# Replacing residues in an antibody against the response regulator YesN

The target is YesN, a two-component system response regulator from Lachnospiraceae, possibly just one domain of it.

Target sequence: MHEEDSQYTPVVRQIMAEVQQNYKEDMNLKTLAYKYHMNASYLGQIFQKEVGCSFAQYLSNTKNGIAKELILNTNMKINDIAKQVGYPDTSYFYRKFKQCYGLSPASLRDMKKY

Starting antibody Fv (heavy chain H:, light chain L:, each numbered sequentially): VH: EVQLVQSGPELKKPGASVKVSCKASGYLITDYDLNWVRQAPGQGLEWMGWINPDTGETTYADDFKGRFVFSLDTSVSTAYLQISSLKAEDTAVYYCERNYGSDNWGQGTLVTVSS VL: DIQVTQSPSSLSASVGDRVTITCITSTDIYDVLNWYQQKPGKVPKLLISGGDRLQPGVPSRFSGSGSGTDFTLTISSLQPEDVATYYCLQGYTDPLTFGQGTKVEIK

The predicted pose of the binder on its target:
């Protein structure tokens, strides 16, 4: 993390920080590009070049990481976890979580019981 | 405002191909997966599959593997469904759908396959 | 693939009646079931996500319940504008699977 911080332009670093702070919100690159007075396509290109994944993937990874922590460390219902991390549709959450970790939220929950 | 606007109706002969477009506005198309759903005349809804427009990853239901191809052109914010070797049983309305945040459906594209 | 059996396939009821529609899945899908409404000549509309979560703008007479394999959509007091075909969708694992639909009519 520290070494990687030196490789980020200020706007990319700021966007990464906004994701970590506001991942629950409906964030998208178009809105962020407007906020920073940048072309959205250009911002997406530099974000992917510097971070190594798209903004959408970075946001998804952040939400899924928090969701994974909640699954492992609490007894919250999966539907409530999805909502809390900013996935209002549980089916979509299951798809994105499986894409990220290779197993469903429910399967991970079942594994922690052991 | 999020909108999905699909191309107009198609009348095709068996064996031809068709390409249905689904143009997204009000959001960056790479932000959310899209589903494709089929509805034959007088019949129920049939999930065809989805595309992740960020990675290009696709999944197809078994009945739609082969002749049905999802694709994307992000430069024009448009997803496509291409159906090759059309058969009469492909006659249906085809929907694109985004199910994240707000539920958004395209208006549907009627594809009619007739001799 | 997960099979989804929706019942009844059609029903006819009076205005004000309580209507229930059920979906039964071939395997445990936890709470990952959506309900859609399709009025004649219209595109489908999401009513309920995750078994019981009512979508914004959907009248409170609609409710969903159940988990595991058995799910129910209830219309507490049927209204004329509720004439539609209703579908459930299991969203737990690909391929996603719609129920065959329930056509609701007014007597």
């Amino acid at each position: 993390m520290h070494e990687e911080d030196s490789q980020y332009t200020p706007v990319v670093r700021q966007i990464m920080a906004e994701v970590q702070q506001n991942y629950k919100e409906d964030m998208n690159l178009k809105t962020l590009a407007y906020k920073y007075h940048m072309n959205a396509s250009y911002l997406g290109q530099i974000f992917q070049k510097e971070v190594g994944c798209s903004f959408a993937q970075y946001l998804s990874n952040t939400k899924n990481g928090i969701a994974k922590e909640l699954i492992l460390n609490t007894n919250m219902k999966i539907n409530d976890i999805a909502k809390q991390v900013g996935y209002p549709d549980t089916s979509y959450f299951y798809r994105k979580f499986k894409q990220c970790y290779g197993l469903s939220p429910a399967s991970l929950r079942d594994m922690k019981k052991y | 405002e999020v909108q999905l606007v699909q191309s107009g109706p198609e009348l095709k002969k068996p064996g031809a191909s068709v390409k249905v477009s689904c143009k997204a506005s009000g959001y960056l198309i790479t932000d959310y997966d899209l589903n494709w759903v089929r509805q034959a005349p007088g019949q129920g809804l049939e999930w065809m599959g989805w595309i992740n427009p960020d990675t290009g990853e696709t999944t197809y239901a078994d009945d739609f593997k082969g002749r049905f191809v999802f694709s994307l052109d992000t430069s024009v914010s448009t997803a496509y469904l291409q159906i090759s070797s059309l058969k009469a049983e492909d006659t249906a309305v085809y929907y694109c759908e985004r199910n994240y945040g707000s539920d958004n459906w395209g208006q549907g594209t009627l594809v009619t396959v007739s001799s | 693939d997960i099979q989804v059996t929706q019942s009844p396939s059609s029903l006819s009821a009076s205005v004000g009646d309580r209507v229930t529609i059920t979906c039964i899945t071939s395997t445990d899908i936890y709470d990952v079931l959506n309900w859609y409404q399709q009025k004649p000549g219209k595109v489908p509309k999401l009513l309920i996500s995750g078994g019981d979560r009512l979508q914004p703008g959907v009248p409170s007479r609609f409710s969903g319940s159940g988990s595991g394999t058995d799910f129910t959509l209830t219309i507490s007091s049927l209204q004329p504008e509720d004439v539609a075909t209703y579908y459930c969708l299991q969203g737990y694992t690909d391929p996603l699977t719609f129920g065959q639909g329930t056509k609701v009519e007014i007597k």

All structures and binding outcomes here come from computer prediction, not from measurement.

## H:T55L + H:Y100V + L:G91H + L:T93E

In the starting design, our first incumbent, H:Tyr100 hydrogen-bonds to the target's Lys63 and Gly86 backbone and rests against Tyr87, Pro88 and Tyr92. The L:Gly91 backbone bonds to Ser91, L:Thr93 grazes Lys98, and H:Thr55 has no lasting contact.

With these replacements, binding is expected to fall far below the incumbent's. The variant cannot be placed reliably on the target. Shrinking the tyrosine or crowding the glycine site could be responsible, but neither is isolated.

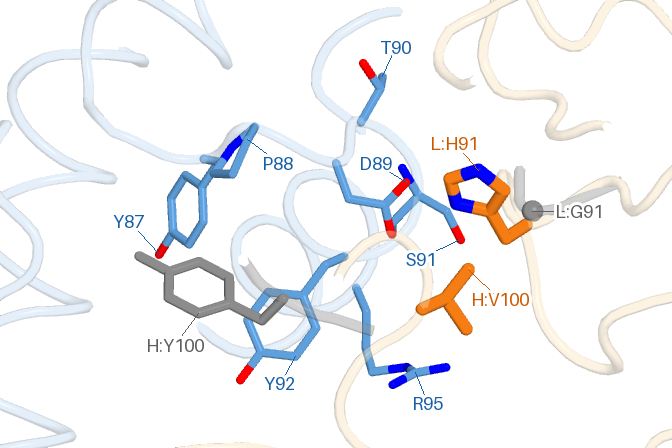
H:Y100V and L:G91H, laid onto the earlier design's pose near target Tyr87 through Tyr92, with old side chains gray, new ones orange and target residues blue. In every panel, a dashed line is a polar contact in that particular model; some don't hold up in repeat predictions, and the text doesn't count them.

## L:N34H

L:Asn34, in CDR-L1, hydrogen-bonds to the target's Asp89.

Introduced into the incumbent, L:N34H produces a predicted loss in binding. Histidine bonds to Ser91 instead, and the bonds from L:Ser49 to Asp89 and from the H:Asp33 backbone to Tyr92 disappear. The bulkier ring probably disturbs the polar network around Asp89.

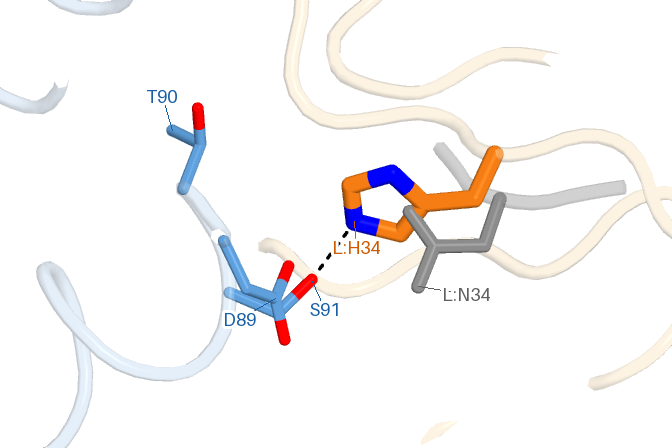
L:N34H beside target Asp89, Thr90 and Ser91.

## H:E57N

H:Glu57, in CDR-H2, makes no consistent contact with the target.

This variant's predicted affinity is about level with the incumbent's. Asparagine stays unengaged too, suggesting the charge matters little here. Elsewhere, L:Asp52 gains a salt bridge to Lys77 and L:Arg53 a bond to the Asn79 backbone, without evident benefit. The incumbent stays.

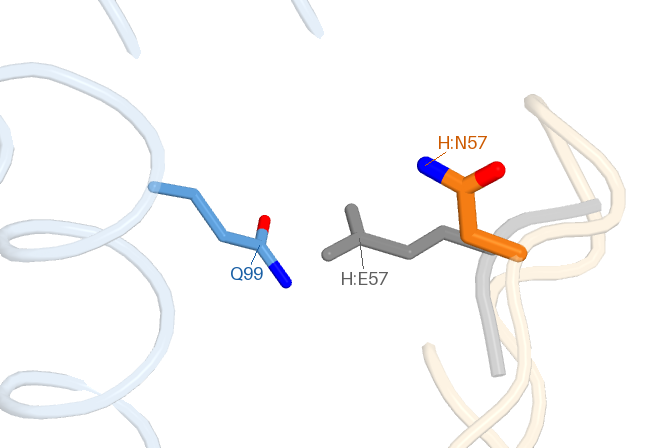
H:E57N with target Gln99.

## L:G91T

L:Gly91, in CDR-L3, reaches the target's Ser91 through a backbone hydrogen bond.

With threonine here, binding is expected to decrease. The new side chain presses against Ser91, but the backbone bond goes, as do heavy-chain bonds to Asp26, Gly86 and Tyr92. A branched residue may push the partners out of register where glycine lets them sit close.

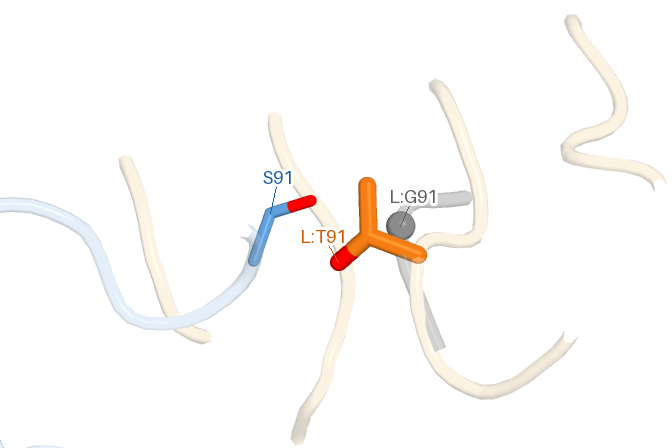
L:G91T next to target Ser91.

## H:D31E + H:N99A + L:G50R + L:R53K

H:Asn99 bonds to the target's Asp89, while L:Arg53 forms a salt bridge with Asp80 and lies against the like-charged Lys83. H:Asp31 skims Asn28, Leu29, Ala56 and Tyr92, and L:Gly50 skims Asn79 and Thr90.

Together, the replacements produce a large predicted loss, and no trustworthy binding pose emerges. Alanine cannot keep the side-chain bond to Asp89, and arginine may not fit in a glycine's space, though neither explanation is tested alone.

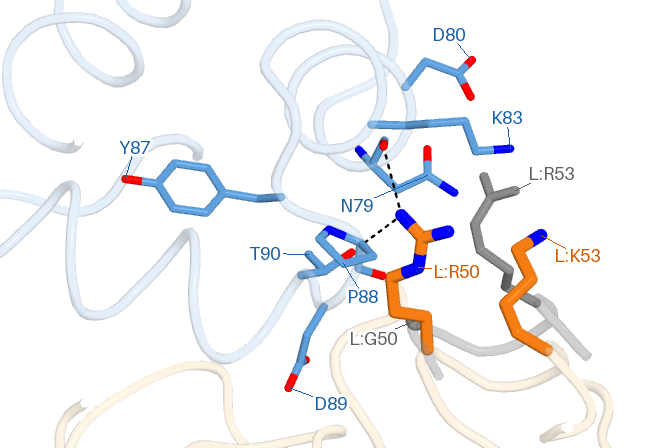
L:G50R and L:R53K near target Asn79, Asp80, Lys83 and Thr90.

## H:N99Q

H:Asn99, in CDR-H3, offers its amide to the target's Asp89.

The prediction for this variant is a gain in affinity, and it becomes the incumbent. Glutamine keeps the Asp89 bond, adds one to Arg95 and settles against Tyr92, although H:Tyr100 lets go of Lys63. An amide can both donate and accept hydrogen bonds, and the extra methylene likely lets it span the acidic and basic residues.

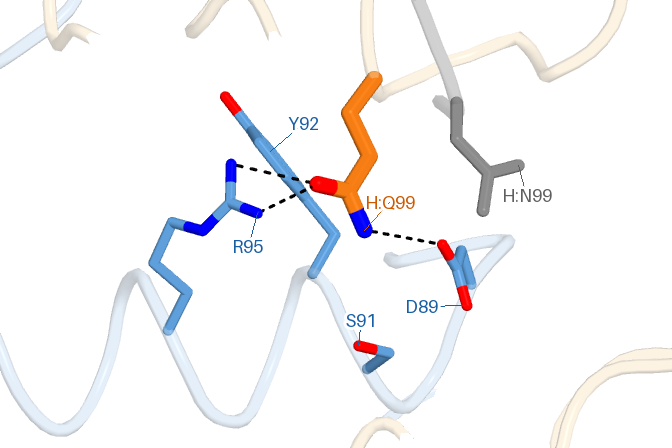
H:N99Q among target Asp89, Ser91, Tyr92 and Arg95.

## L:V32A

L:Val32, in CDR-L1, nestles against the target's Thr90, Ser91 and Tyr94.

With alanine in its place, binding is expected to drop below the incumbent's. Only the Tyr94 contact remains. A new bond from L:Asp31 to Tyr94 apparently cannot make up for the lost packing in this design.

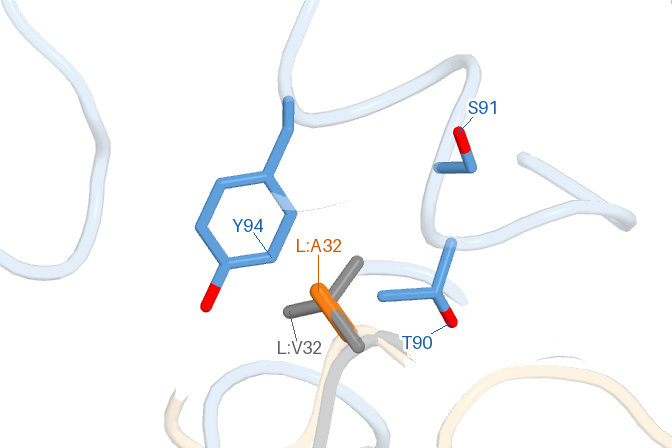
L:V32A facing target Thr90, Ser91 and Tyr94.

## H:Y100L

H:Tyr100 now bonds to the target's Gly86 backbone and lies against Pro88 and Tyr92.

Introducing leucine produces a loss in predicted binding. It merely brushes Asp89, while H:Gln99 loses Arg95 and L:Arg53 loses contact with Pro88. Hydrophobicity alone seems insufficient here, perhaps because a branched aliphatic group fits this surface poorly.

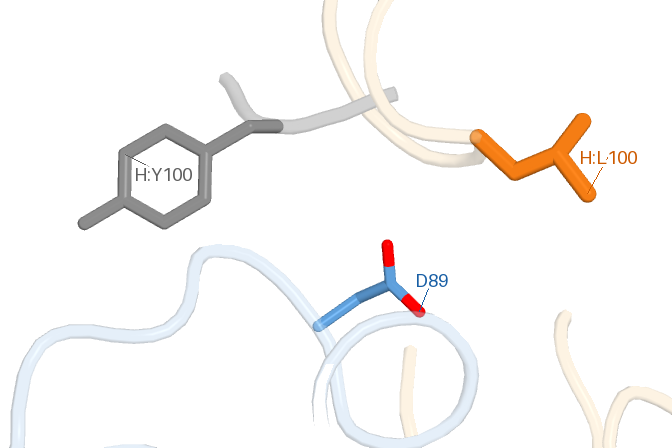
H:Y100L near target Asp89, with the old binder laid onto the new pose.

## L:Y92F

L:Tyr92, in CDR-L3, leans on the target's Tyr94.

Predicted affinity is essentially unchanged, and the incumbent stays. Phenylalanine keeps the same contact, so the ring appears to matter more than the hydroxyl.

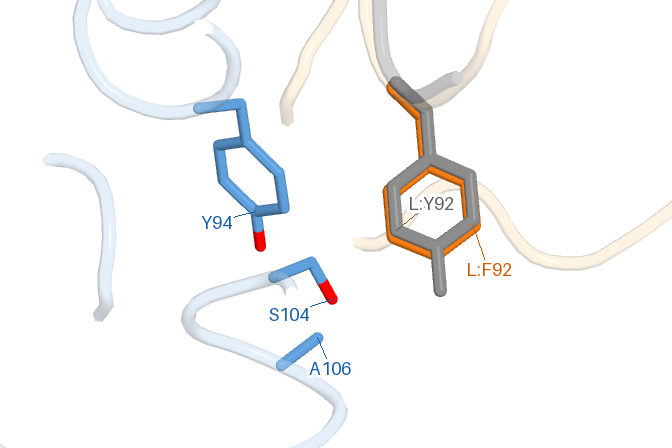
L:Y92F with target Tyr94, Ser104 and Ala106.

## H:L28M + H:D31L + H:Y100N + L:L96Y

H:Tyr100 still engages the target's Gly86, Pro88 and Tyr92. The others make only glancing contact: H:Leu28 with Leu29, H:Asp31 with Asn28, Ala56 and Tyr92, and L:Leu96 with Ser91 and Arg95.

With this set, binding is expected to increase, and all four replacements join H:N99Q in the new incumbent. H:Met28 lies across Asn28, Leu29 and Phe55, and H:Leu31 covers Phe55 and Ala56. L:Tyr96 sits against Ser91 and bonds to its backbone and to Arg95. H:Asn100 retains Pro88 and Tyr92 but gives up Gly86. Nearby, H:Gln99 gains a bond to Ser91 as L:Gly91 loses its own.

Covering a hydrophobic patch and extending the polar network are plausible reasons, but no single replacement can take the credit.

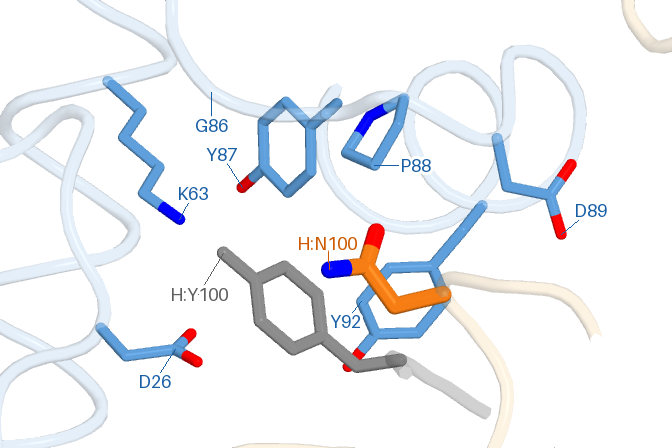
H:Y100N near target Gly86, Tyr87, Pro88 and Tyr92.

## H:Y27F + H:M28L + L:D31S + L:S49K

H:Met28 covers the target's Asn28, Leu29 and Phe55, and the framework residue L:Ser49 now bonds to the Thr90 backbone. H:Tyr27 grazes Asn28, and L:Asp31 grazes Asn79, Thr90 and Tyr94.

These replacements produce a steep loss in modelled binding. H:Leu28 hardly reaches Asn28, H:Phe27 disengages and H:Leu31 leaves Phe55. L:Lys49 bonds to the Pro88 backbone instead, and L:Ser31 only skims Asn79. Uncovering the hydrophobic patch may outweigh new CDR-L3 bonds to Lys98 and Ser104.

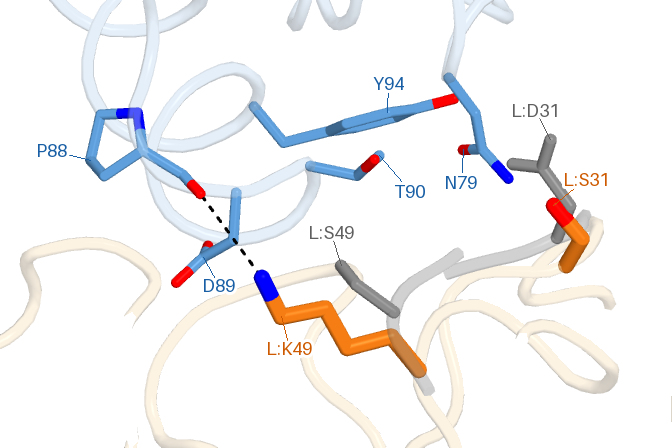
L:S49K and L:D31S near target Asn79, Pro88, Thr90 and Tyr94.

## L:V32A

The same replacement returns in the current incumbent, where L:Val32 still touches the target's Thr90, Ser91 and Tyr94.

This time predicted affinity holds about level, and valine is retained. Alanine again keeps only Tyr94, and H:Gln99 loses Ser91, but L:Asp31 bonds to both Tyr94 and the Asn79 backbone. Those bonds, or the presence of L:Tyr96 at Ser91, may cushion the change. A replacement's cost can depend on its neighbors.

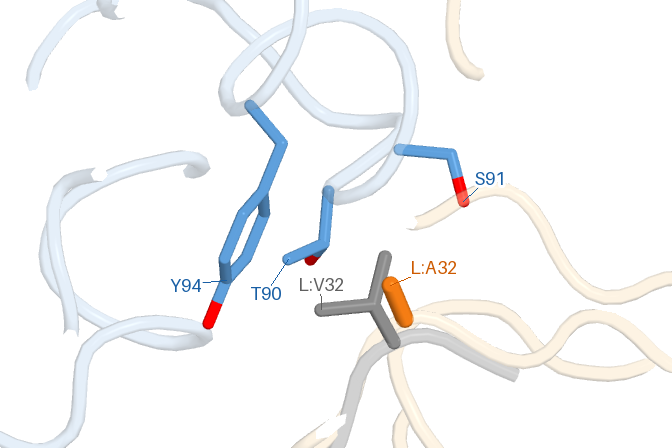
L:V32A beside target Thr90, Ser91 and Tyr94.

## H:Y32F + H:D54N + L:Y30D + L:S49A

Each original residue makes a hydrogen bond to the target: H:Tyr32 to Asp26, H:Asp54 to Ser54, L:Tyr30 to Asp110 and L:Ser49 to the Thr90 backbone. The first three also rest on Tyr92, Ala56 and Ala106, respectively.

Binding is expected to decrease sharply in this variant. H:Asn54 keeps its Ser54 bond, but the other new residues make only faint contact. Removing hydroxyls across both chains probably costs more than a new bond from H:Asn52 to the target's Gln99 returns.

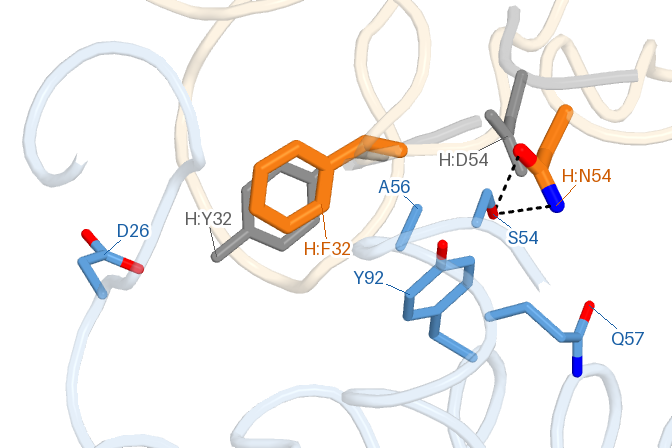
H:D54N and H:Y32F near target Asp26, Ser54, Ala56 and Tyr92.

## H:T30W + H:Y32F + H:N52F + L:Y92F

H:Tyr32 engages the target's Asp26 and Tyr92, while L:Tyr92 touches Tyr94 and makes a backbone bond to Lys98. H:Thr30 brushes Ala56, and H:Asn52 brushes Lys96.

The combination produces a large predicted loss. H:Phe52 meets Arg95, but H:Trp30 gains nothing, H:Phe32 disengages and H:Met28 slips off Leu29 and Phe55. L:Phe92 keeps Tyr94 without the Lys98 bond. Because L:Y92F alone was neutral earlier, suspicion falls on the heavy-chain replacements, which may unseat CDR-H1.

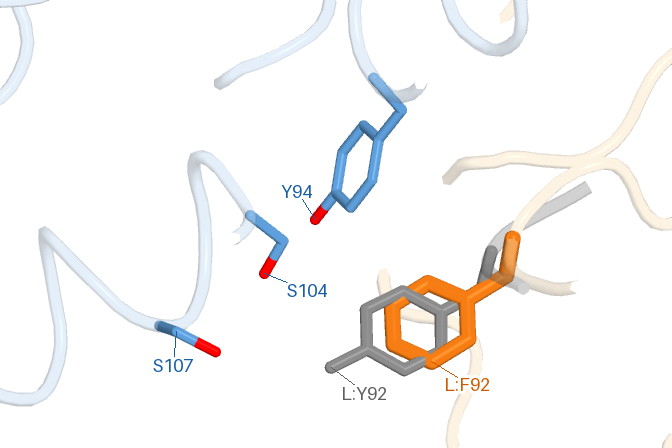
L:Y92F with target Tyr94, Ser104 and Ser107.

## H:Y27F + H:L31F + L:S49G + L:Y96F

H:Leu31 covers the target's Phe55 and Ala56, and H:Tyr27 skims Asn28. L:Ser49 bonds to the Thr90 backbone, and L:Tyr96 to Arg95 and the Ser91 backbone.

The predicted result is a large drop in affinity. H:Phe31 keeps leucine's contacts and adds Asn28, but H:Met28 loses Phe55. H:Phe27 and L:Gly49 make no lasting contact, and L:Phe96 rests on Arg95 without hydrogen bonding. The missing light-chain hydroxyls are a likely contributor.

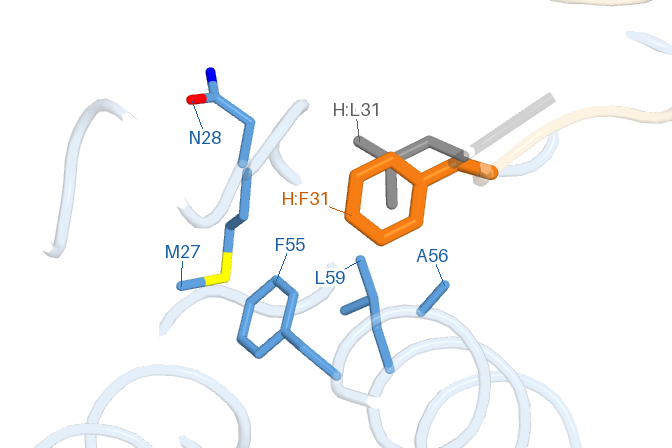
H:L31F near target Asn28, Phe55, Ala56 and Leu59.

## L:Y30H

L:Tyr30, in CDR-L1, sits against the target's Ala106 and bonds to Asp110.

With histidine here, binding is expected to stay about level, so the incumbent is kept. The smaller ring preserves the Ala106 contact. The Asp110 bond goes, as does L:Arg53's bond to the Asn79 backbone, suggesting that neither is essential.

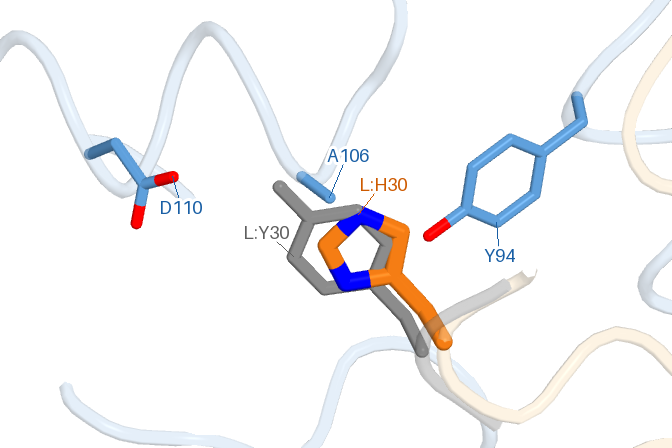
L:Y30H near target Tyr94, Ala106 and Asp110.

## H:N52S + H:G101L + L:S49I + L:Y96H

L:Ser49 bonds to the target's Thr90 backbone, and L:Tyr96 links Ser91 and Arg95. H:Asn52 lightly touches Lys96, as H:Gly101 does Asp89.

Introduced into the incumbent, these replacements produce a heavy loss in predicted binding. H:Ser52 and H:Leu101 remain marginal, L:His96 scarcely reaches tyrosine's former partners, and L:Ile49 presses against Asp89. Both H:Met28 and H:Leu31 leave Phe55. Lost hydrogen bonds and a nonpolar group beside a carboxylate could each contribute.

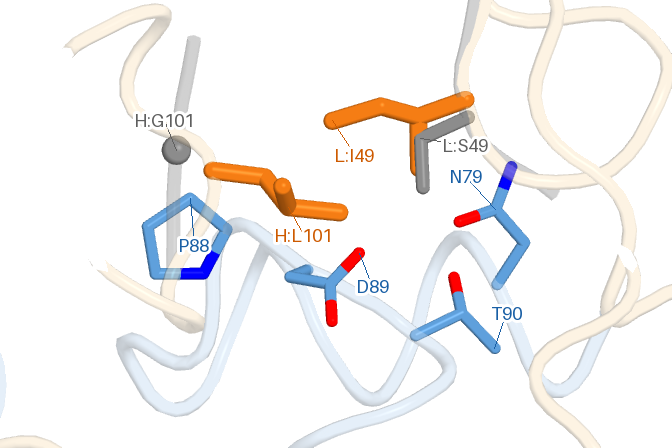
L:S49I and H:G101L near target Pro88, Asp89 and Thr90.

## The final design

The best design carries H:L28M + H:D31L + H:N99Q + H:Y100N + L:L96Y. It is predicted to bind far better than the start, with a confidently modelled interface.

Final sequence: VH: EVQLVQSGPELKKPGASVKVSCKASGYMITLYDLNWVRQAPGQGLEWMGWINPDTGETTYADDFKGRFVFSLDTSVSTAYLQISSLKAEDTAVYYCERQNGSDNWGQGTLVTVSS VL: DIQVTQSPSSLSASVGDRVTITCITSTDIYDVLNWYQQKPGKVPKLLISGGDRLQPGVPSRFSGSGSGTDFTLTISSLQPEDVATYYCLQGYTDPYTFGQGTKVEIK

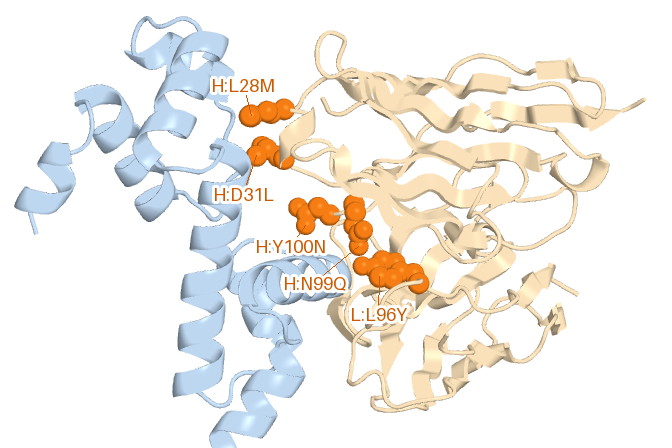
The whole final complex, with the target pale blue, the binder pale orange and side chains that differ from the start as orange spheres.

## What YesN wants from a binder

The predictions favor a polar core around the target's Asp89, Ser91 and Arg95. Glutamine at H:99, the only improvement shown in isolation, reaches all of them. L:Asn34 and L:Tyr96 support it, while H:Asp33 pairs with Arg95 and Lys96, and H:Asn35 and H:Trp50 also engage Arg95.

Around that core, they favor nonpolar side chains over Leu29, Phe55 and Ala56, supplied by H:Met28 and H:Leu31, and a ring at L:92 against Tyr94. Tyrosine or asparagine at H:100 maintains contact with Pro88 and Tyr92. The hydroxyls of H:Tyr32, L:Ser49 and L:Tyr96 look worth keeping, although they are only ever removed alongside other replacements. H:57 tolerates asparagine and L:30 histidine, while valine is the safer choice at L:32.

The predictions disfavor histidine at L:34, threonine at L:91 and leucine at H:100. They also argue against stripping several hydrogen-bonding groups at once, or against combinations that pull CDR-H1 away from the target's Phe55.